# A nanobody against a Rhizobium smilacinae barstar family protein

A binder at this site has to handle charge and grease side by side. The surface, on a barstar family protein from Rhizobium smilacinae, is mostly helical, with carboxylates that are costly to strip of water lying next to nonpolar side chains.

Target sequence: MLLQDLVNSSGSPFIVQCESGGVSLQKRLQLLGVTAYIVDIGLSRTKYDLFETFRAAMRMPYREIANWDALDEALADLSWLRPNAINIVLAGAAAFSRRDQLSFRALLTLLNVAGEEWARPVTDGEWWDRNAIPFHVYIEREATECLPFAIPALLD

Starting nanobody: QVQLQESGGGLVQAGGSLRLSCATSTHRFSRYYMAWFRQAPGKEREFVAVLNGSDGSTDYANSVKNRFTISRDNAKNTVYLQMNSLKPEDTAVYYCAAKHILFPDDDGDDYSNWGQGTQVTVSS

Structure prediction before any mutation:
């Protein structure tokens, strides 16, 4: 799938790997006029460092993100960002995966589930109702090498 | 983080009924196991009932089976424990707890979100 088609899609895939190339993903997103959140987990040592990295990078209005369900709730909310589309560049993922692959797999599961949730309109008739929102996470190819499942590749 | 607040406790005669409520900060019940635990003075906290938010299935401790019913009202973001045929042995502080279905705590049975508890006293 081409990047320009992906960023407007409210369906799967929600997580894609970037092929090696001459143009950085960040520049490609900027050229499309798309705001992305750079979440650099390359120096994160534990799942708790990873939670703090997300909190800071996405300006989450909490004192801390203490566990996986707190991160899940925050990623399902994002009201402080008022998003029309959600794009996350997960930098340093290969380094983190080598340190703590179980937490890395948990993170990818959480991010994919978040994408599925944002892809569904909420029509409860309540104040929290919303339309479907495109949700995409971009990871380096090297981070996918030890995964037990395939991650779709972003085309040039 | 999911926040939980129990209510509905009190004094009741043996054989009576009581309904506990657990107000939650989330409308996303499909993501959680919702459970009730209880703790009598001098005893360890024990499991009472659980509701799987994803598929609606329930399970109960043997000591309360057929007397207690866990349920939910999604519109009110509330989980209930209906307690019938109460016995003095049911006297305890009752706690509501939540655990994420997909991301449980690494420590096994540990629920990560707890209410402050509500006292139930069953007089003989």
């Amino acid at each position: 799938m081409l990047l320009q088609d992906l960023v407007n899609s409210s369906g799967s895939p929600f997580i894609v790997q970037c092929e090696s190339g001459g143009v950085s993903l960040q520049k490609r997103l900027q050229l499309l006029g798309v705001t992305a959140y750079i979440v650099d987990i390359g120096l994160s040592r534990t799942k708790y460092d990873l939670f703090e990295t997300f909190r800071a990078a996405m300006r989450m209005p909490y004192r801390e993100i203490a566990n996986w369900d707190a991160l899940d709730e925050a990623l399902a909310d994002l009201s402080w960002l008022r998003p029309n589309a959600i794009n996350i560049v997960l930098a340093g993922a290969a380094a983190f995966s080598r340190r703590d692959q179980l937490s890395f797999r948990a993170l990818l599961t959480l991010l994919n589930v978040a994408g599925e949730e944002w892809a569904r309109p909420v029509t409860d008739g309540e104040w929290w109702d919303r339309n479907a929102i495109p949700f995409h996470v971009y990871i380096e190819r090297e981070a996918t090498e030890c995964l037990p499942f395939a991650i779709p590749a972003l085309l040039d | 983080q999911v926040q939980l607040q129990e209510s509905g406790g009190g004094l009741v005669q043996a054989g009576g009924s009581l309904r506990l409520s657990c107000a939650t900060s989330t409308h996303r019940f499909s993501r959680y196991y919702m459970a009730w635990f209880r703790q009598a003075p001098g005893k360890e906290r024990e499991f009472v009932a659980v509701l799987n938010g994803s598929d609606g299935s329930t399970d109960y401790a043997n000591s309360v089976k057929n007397r207690f019913t866990i349920s939910r009202d999604n519109a009110k973001n509330t989980v209930y424990l209906q307690m019938n045929s109460l016995k003095p042995e049911d006297t305890a502080v009752y706690y509501c707890a939540a655990k994420h279905i997909l991301f449980p705590d690494d420590d096994g049975d540990d629920y990560s979100n707890w209410g402050q508890g509500t006292q139930v006293t069953v007089s003989s």

All structures and binding outcomes here were computed, not measured. Numbering is sequential along each chain and follows no antibody scheme. Each mutant was built on, and compared with, the best design so far, called the template.

## CDR3 position 103 and the CDR1 side chains

F103W enlarged binder Phe103, which lay against the target's Trp68, Asp72, Thr109 and Leu110. The variant was predicted to bind less strongly. It gave no reliable pose, so the idea that the indole was too big for this patch remained a guess.

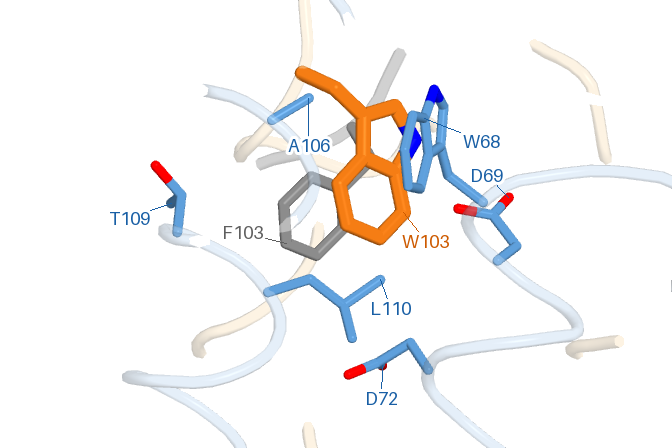
F103W near target Trp68, Asp72, Thr109 and Leu110, with the old side chain gray, the new one orange and target residues blue. Here and below, any dashes link polar atoms that lie close in one sampled model; the text counts only contacts that most of the models share.

Y32D replaced binder Tyr32, which rested on target Glu73 and hydrogen-bonded to it. The bottom line was poorer predicted binding. The model could not place this mutant with confidence, perhaps because the new carboxylate was repelled by the target's acids.

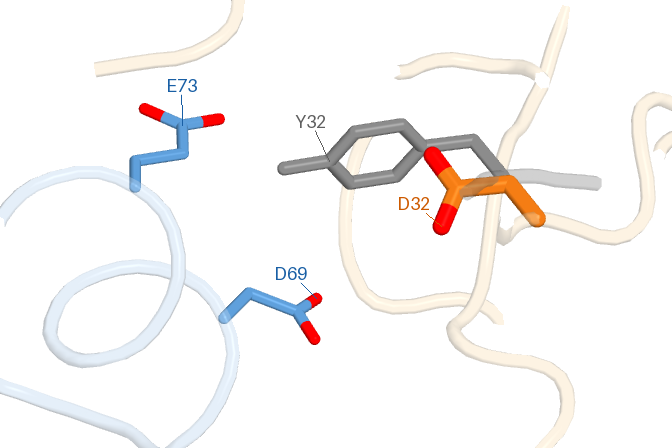
Y32D with target Asp69 and Glu73.

R31F removed binder Arg31, the salt-bridge partner of target Glu117. Per the model, this probably impaired recognition of the target. No dependable pose emerged, but a phenyl ring cannot pair with a carboxylate, so the lost charge was a plausible cause.

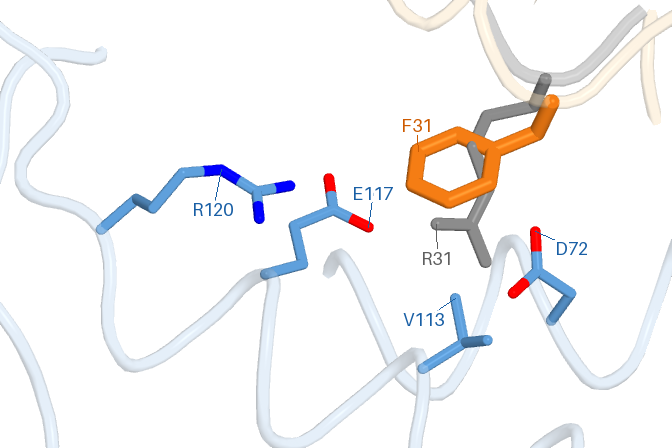
R31F with target Asp72, Val113, Glu117 and Arg120.

Y32K exchanged binder Tyr32, with its hydrogen bond to target Glu73, for lysine. With this mutation, predicted affinity climbed. Lys32 formed salt bridges with target Asp69 and Glu73. Together with the aspartate result, this suggested that the position rewarded positive charge. The mutant became the template.

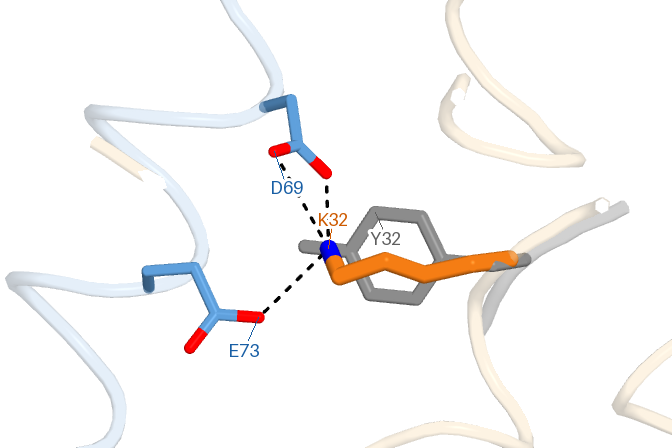
Y32K with target Asp69 and Glu73.

## Around the target's acidic helix and Trp128

H100N altered binder His100, which touched target Asp69 and Asp72 and hydrogen-bonded to the latter. The variant probably bound more strongly, according to the model. Asn100 hydrogen-bonded to both aspartates, and binder Leu102 gained contact with target Val113. A compact amide seemed to fit these carboxylates better than a ring did. H100N was carried forward.

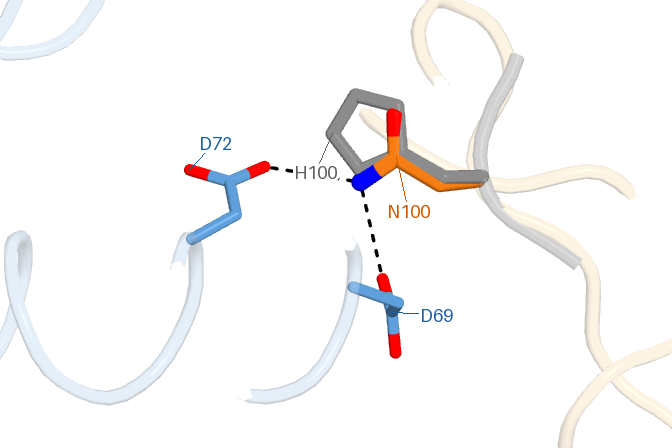
H100N with target Asp69 and Asp72.

R28E reversed the charge of binder Arg28, which bridged to target Asp72, Glu73 and Glu117 and lay along Glu73 and Ala76. The net result was poorer computed binding. Glu28 kept only a contact with Glu73, and binder His27 parted from target Trp128. Putting an acid among acids presumably turned attraction into repulsion.

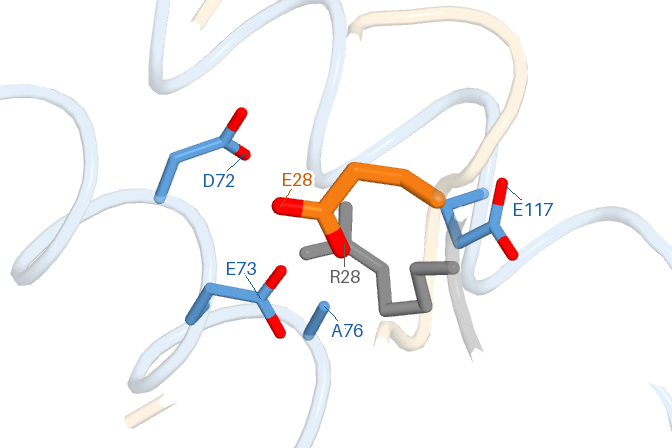
R28E with target Asp72, Glu73, Ala76 and Glu117.

H27I put a branched aliphatic side chain in place of binder His27, which leaned on target Trp128. The model indicated weaker recognition. Ile27 still reached Trp128, and binder Arg28 added packing against target Glu117, so the contacts did not explain the decline.

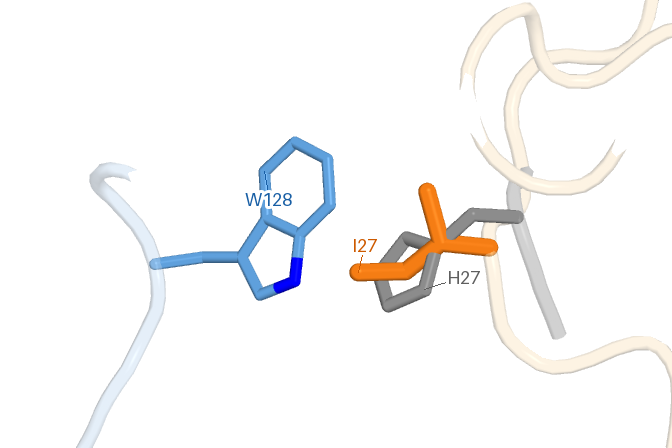
H27I with target Trp128.

## CDR3 positions 106 and 112, with CDR1 positions 29 and 31

S112N lengthened binder Ser112, which only grazed target Asn67 and Asp69 in this template. Predicted affinity was about preserved. Asn112 brushed the same residues just as lightly, apparently adding nothing, and the template kept its serine.

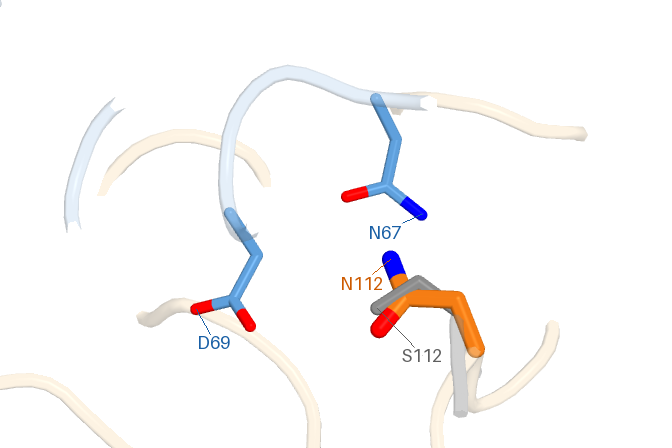
S112N with target Asn67 and Asp69.

D106S neutralized binder Asp106, which sat against target Lys47 in a salt bridge. The variant was expected to bind about as strongly. Ser106 had no lasting contact with the target, but binder Asp105 gained contact with target Asn67 and a hydrogen bond to the Trp68 backbone, which may have compensated. The mutation was not kept.

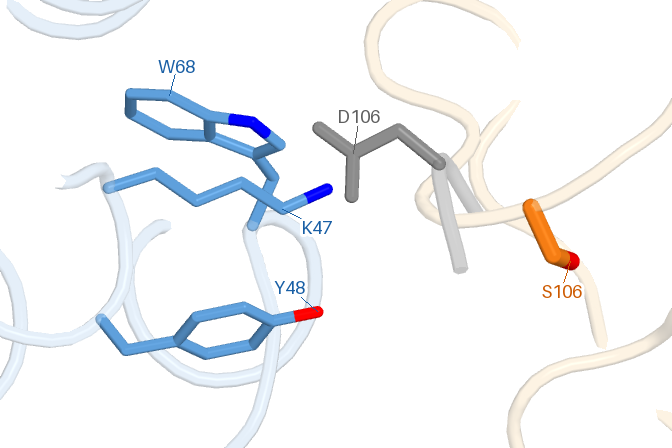
D106S with target Lys47, Tyr48 and Trp68.

R31I+D106G removed the salt bridges from binder Arg31, by then paired with target Asp72, and from binder Asp106 to target Lys47. The bottom line was far poorer predicted binding. No trustworthy pose was found. The result recalled R31F, although neither of these mutations was tested alone.

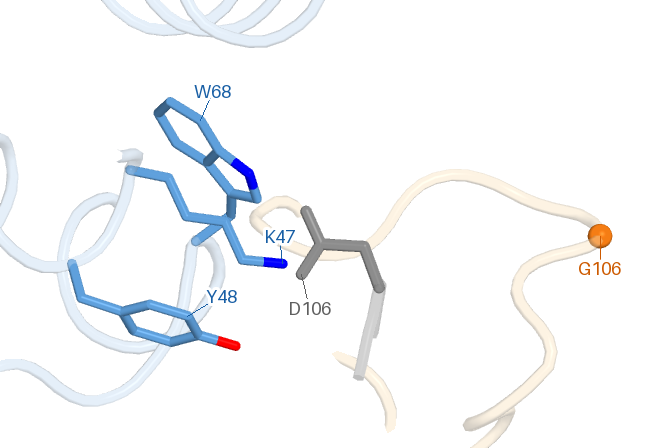
D106G near target Lys47, Tyr48 and Trp68, with the mutant laid onto the template's pose.

S112D placed a carboxylate at binder Ser112, on the fringe of target Asn67 and Asp69. Per the model, it probably enhanced recognition. Asp112 settled against Asp69 despite their like charges, and binder Asn113 lost its hydrogen bond to that residue. These contacts offered no good explanation for the gain. The mutant became the template.

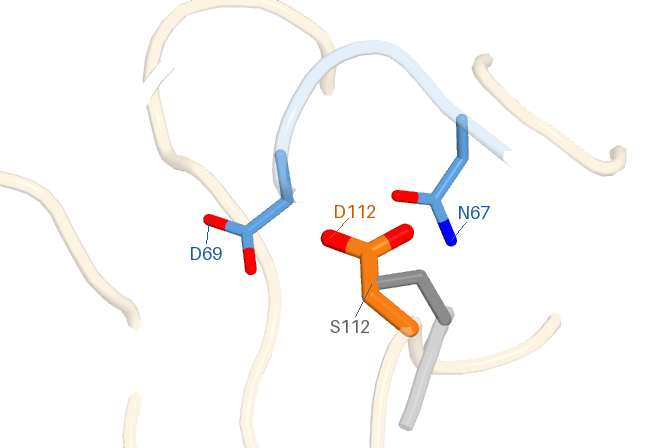
S112D with target Asn67 and Asp69.

F29L+D106G changed binder Phe29, which had no stable target contact, and binder Asp106, which now bridged to target Lys47, touched Trp68 and hydrogen-bonded to its backbone. With this pair, computed affinity climbed. Neither new residue held on to the target. Binder Phe103 gained contact with target Thr109 and Val113, while binder Arg31 left target Asp72 and Val113 and approached the like-charged Arg120. The loops may have settled differently, but neither mutation could be credited separately. Both were carried forward.

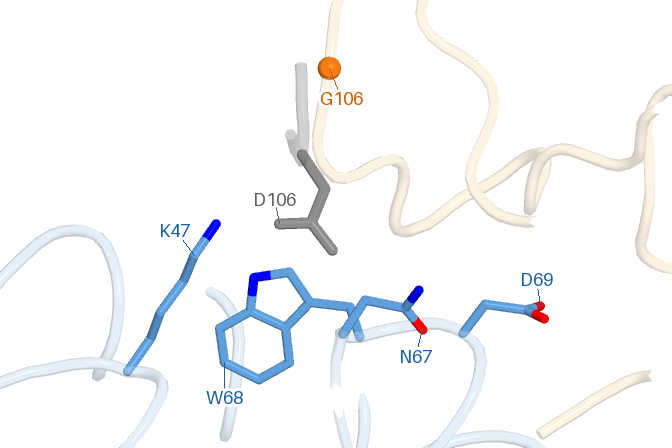
D106G with target Lys47, Asn67, Trp68 and Asp69.

## CDR3 over target Trp68 and Asp69

N113Y enlarged binder Asn113, which in this template again hydrogen-bonded to target Asp69. The variant was predicted to bind much less strongly. Tyr113 kept that bond and added packing on Asp69. However, binder Phe103 lost target Thr109 and Val113, and binder Asp107 replaced Asp105 as the partner of target Lys47. The ring may have pushed CDR3 out of position.

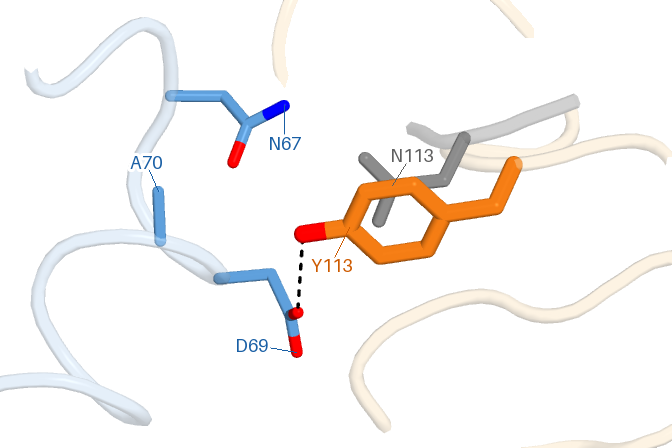
N113Y with target Asn67, Asp69 and Ala70.

F103N made binder Phe103 small and polar where it had covered target Trp68, Asp72, Thr109, Leu110 and Val113. The upshot was far poorer modelled binding. Asn103 merely skimmed Trp68, and binder Asp105 lost its hold on target Asn67 and Trp68. Binder Pro104 gained contact with target Trp68 and Ala106, but this apparently could not replace the nonpolar surface that the phenyl ring had buried.

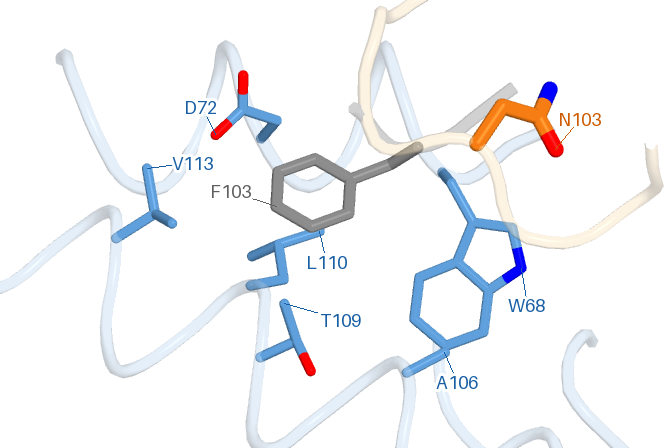
F103N with target Trp68, Asp72, Thr109, Leu110 and Val113.

N100Y put a phenol at binder Asn100, the hydrogen-bond partner of target Asp69 and Asp72. The model pointed to severely impaired recognition. Tyr100 touched both aspartates and target Leu110, but hydrogen-bonded only to Asp72. Binder Phe103 lost target Val113, and binder Asp109 took over target Lys47 from Asp105. As with the original histidine, a ring seemed to suit this spot less well than a small amide.

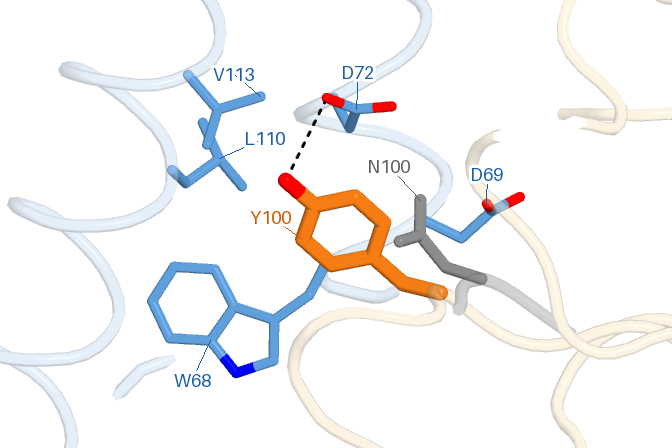
N100Y with target Asp69, Asp72, Leu110 and Val113.

F103Y added a hydroxyl to binder Phe103, on the patch running from target Trp68 to Val113. Here predicted affinity slipped. Tyr103 stayed on target Trp68, Thr109 and Leu110 and hydrogen-bonded to the backbone of the latter two, but lost Asp72 and Val113. The new bonds probably did not repay the cost of burying a hydroxyl and shifting the ring.

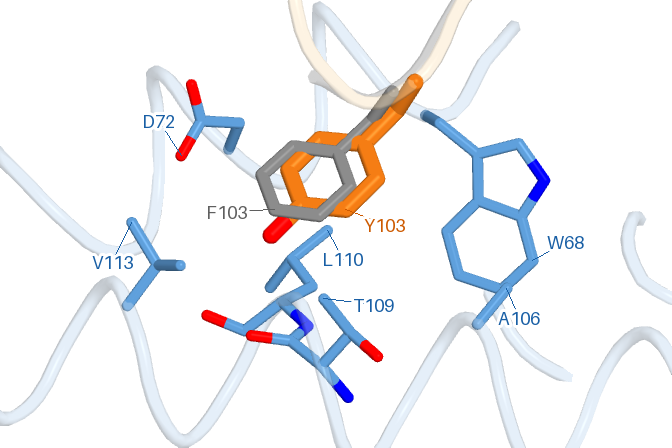
F103Y with target Trp68, Asp72, Thr109, Leu110 and Val113.

F103D+D105G replaced binder Phe103 on that same patch, along with binder Asp105, which bridged to target Lys47, touched Asn67 and Trp68, and hydrogen-bonded to the Trp68 backbone. The variant was expected to bind far less strongly. The pose shifted, leaving Asp103 scarcely in reach of Trp68 and Gly105 without a steady contact. Binder Arg31 traded target Glu117 for Asp72. Losing both nonpolar and polar anchors was the likely cause, though their shares could not be separated.

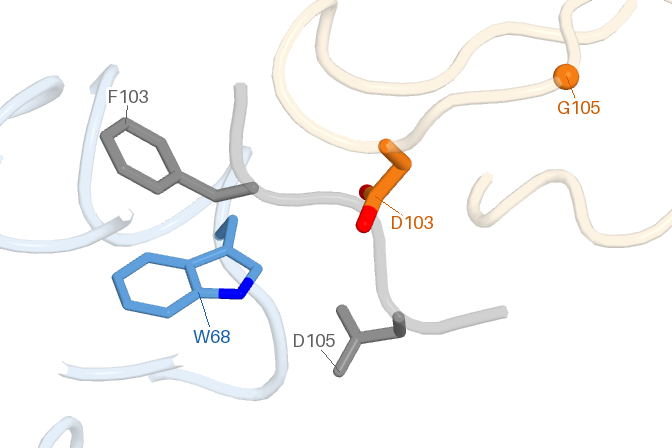
F103D+D105G near target Trp68, with the old binder laid onto the new pose.

## CDR1 at target Glu73

T26L+R28Y changed binder Thr26, which hydrogen-bonded to target Glu73, and binder Arg28, with its salt bridges to target Asp72, Glu73 and Glu117. The bottom line was far poorer predicted binding. The model found no convincing pose. The pair presumably left the acidic patch short of partners, but neither mutation was isolated.

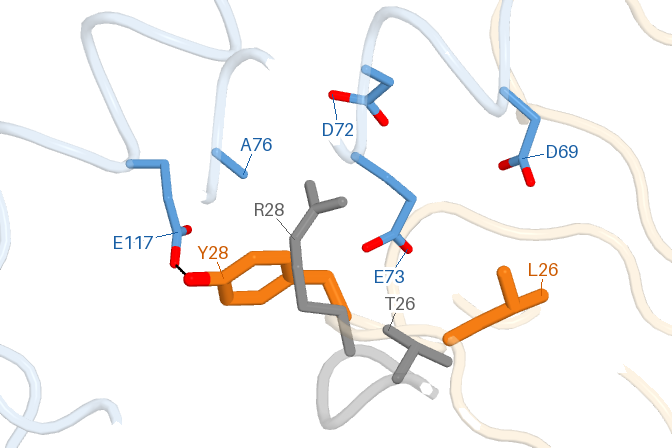
T26L+R28Y with target Asp69, Asp72, Glu73, Ala76 and Glu117.

## The resulting interface

The best design carried F29L+Y32K+H100N+D106G+S112D. It had a confidently modelled interface and was predicted to bind far better than the starting nanobody.

Final sequence: QVQLQESGGGLVQAGGSLRLSCATSTHRLSRKYMAWFRQAPGKEREFVAVLNGSDGSTDYANSVKNRFTISRDNAKNTVYLQMNSLKPEDTAVYYCAAKNILFPDGDGDDYDNWGQGTQVTVSS

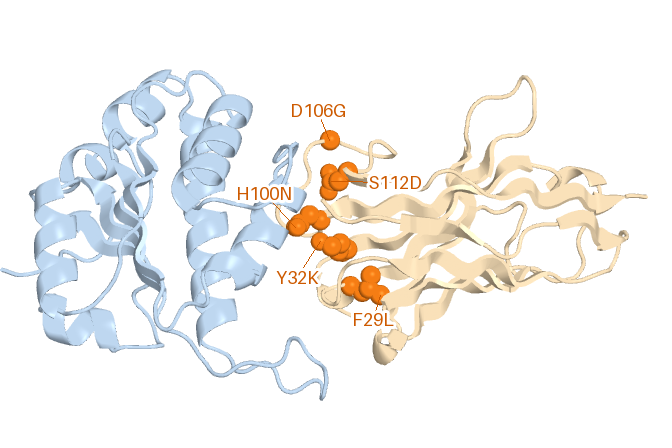
The whole final complex, with the target pale blue, the binder pale orange and side chains that differ from the start as orange spheres.

The predictions favored positive CDR1 side chains facing the target's acids: Arg28 for Asp72, Glu73 and Glu117, Arg31 for Glu117, and Lys32 for Asp69 and Glu73. They disfavored acids at binder positions 28 and 32, and a phenyl ring at 31. Binder His27 did better than isoleucine against target Trp128, and binder Thr26 supplied a hydrogen bond to target Glu73.

In CDR3, the predictions favored phenylalanine at binder position 103, covering target Trp68, Thr109, Leu110 and Val113. Every larger or more polar replacement fared worse. Beside target Asp69, they preferred a compact asparagine at binder positions 100 and 113, where tyrosine was heavily penalized even when it added local contacts.

Binder Asp105 served target Lys47 and the Trp68 backbone, although it was never mutated alone, while the acid at binder position 106 appeared dispensable. Binder Asp112 was favored right beside target Asp69, so charge matching was a useful guide in CDR1 but did not hold across the whole interface.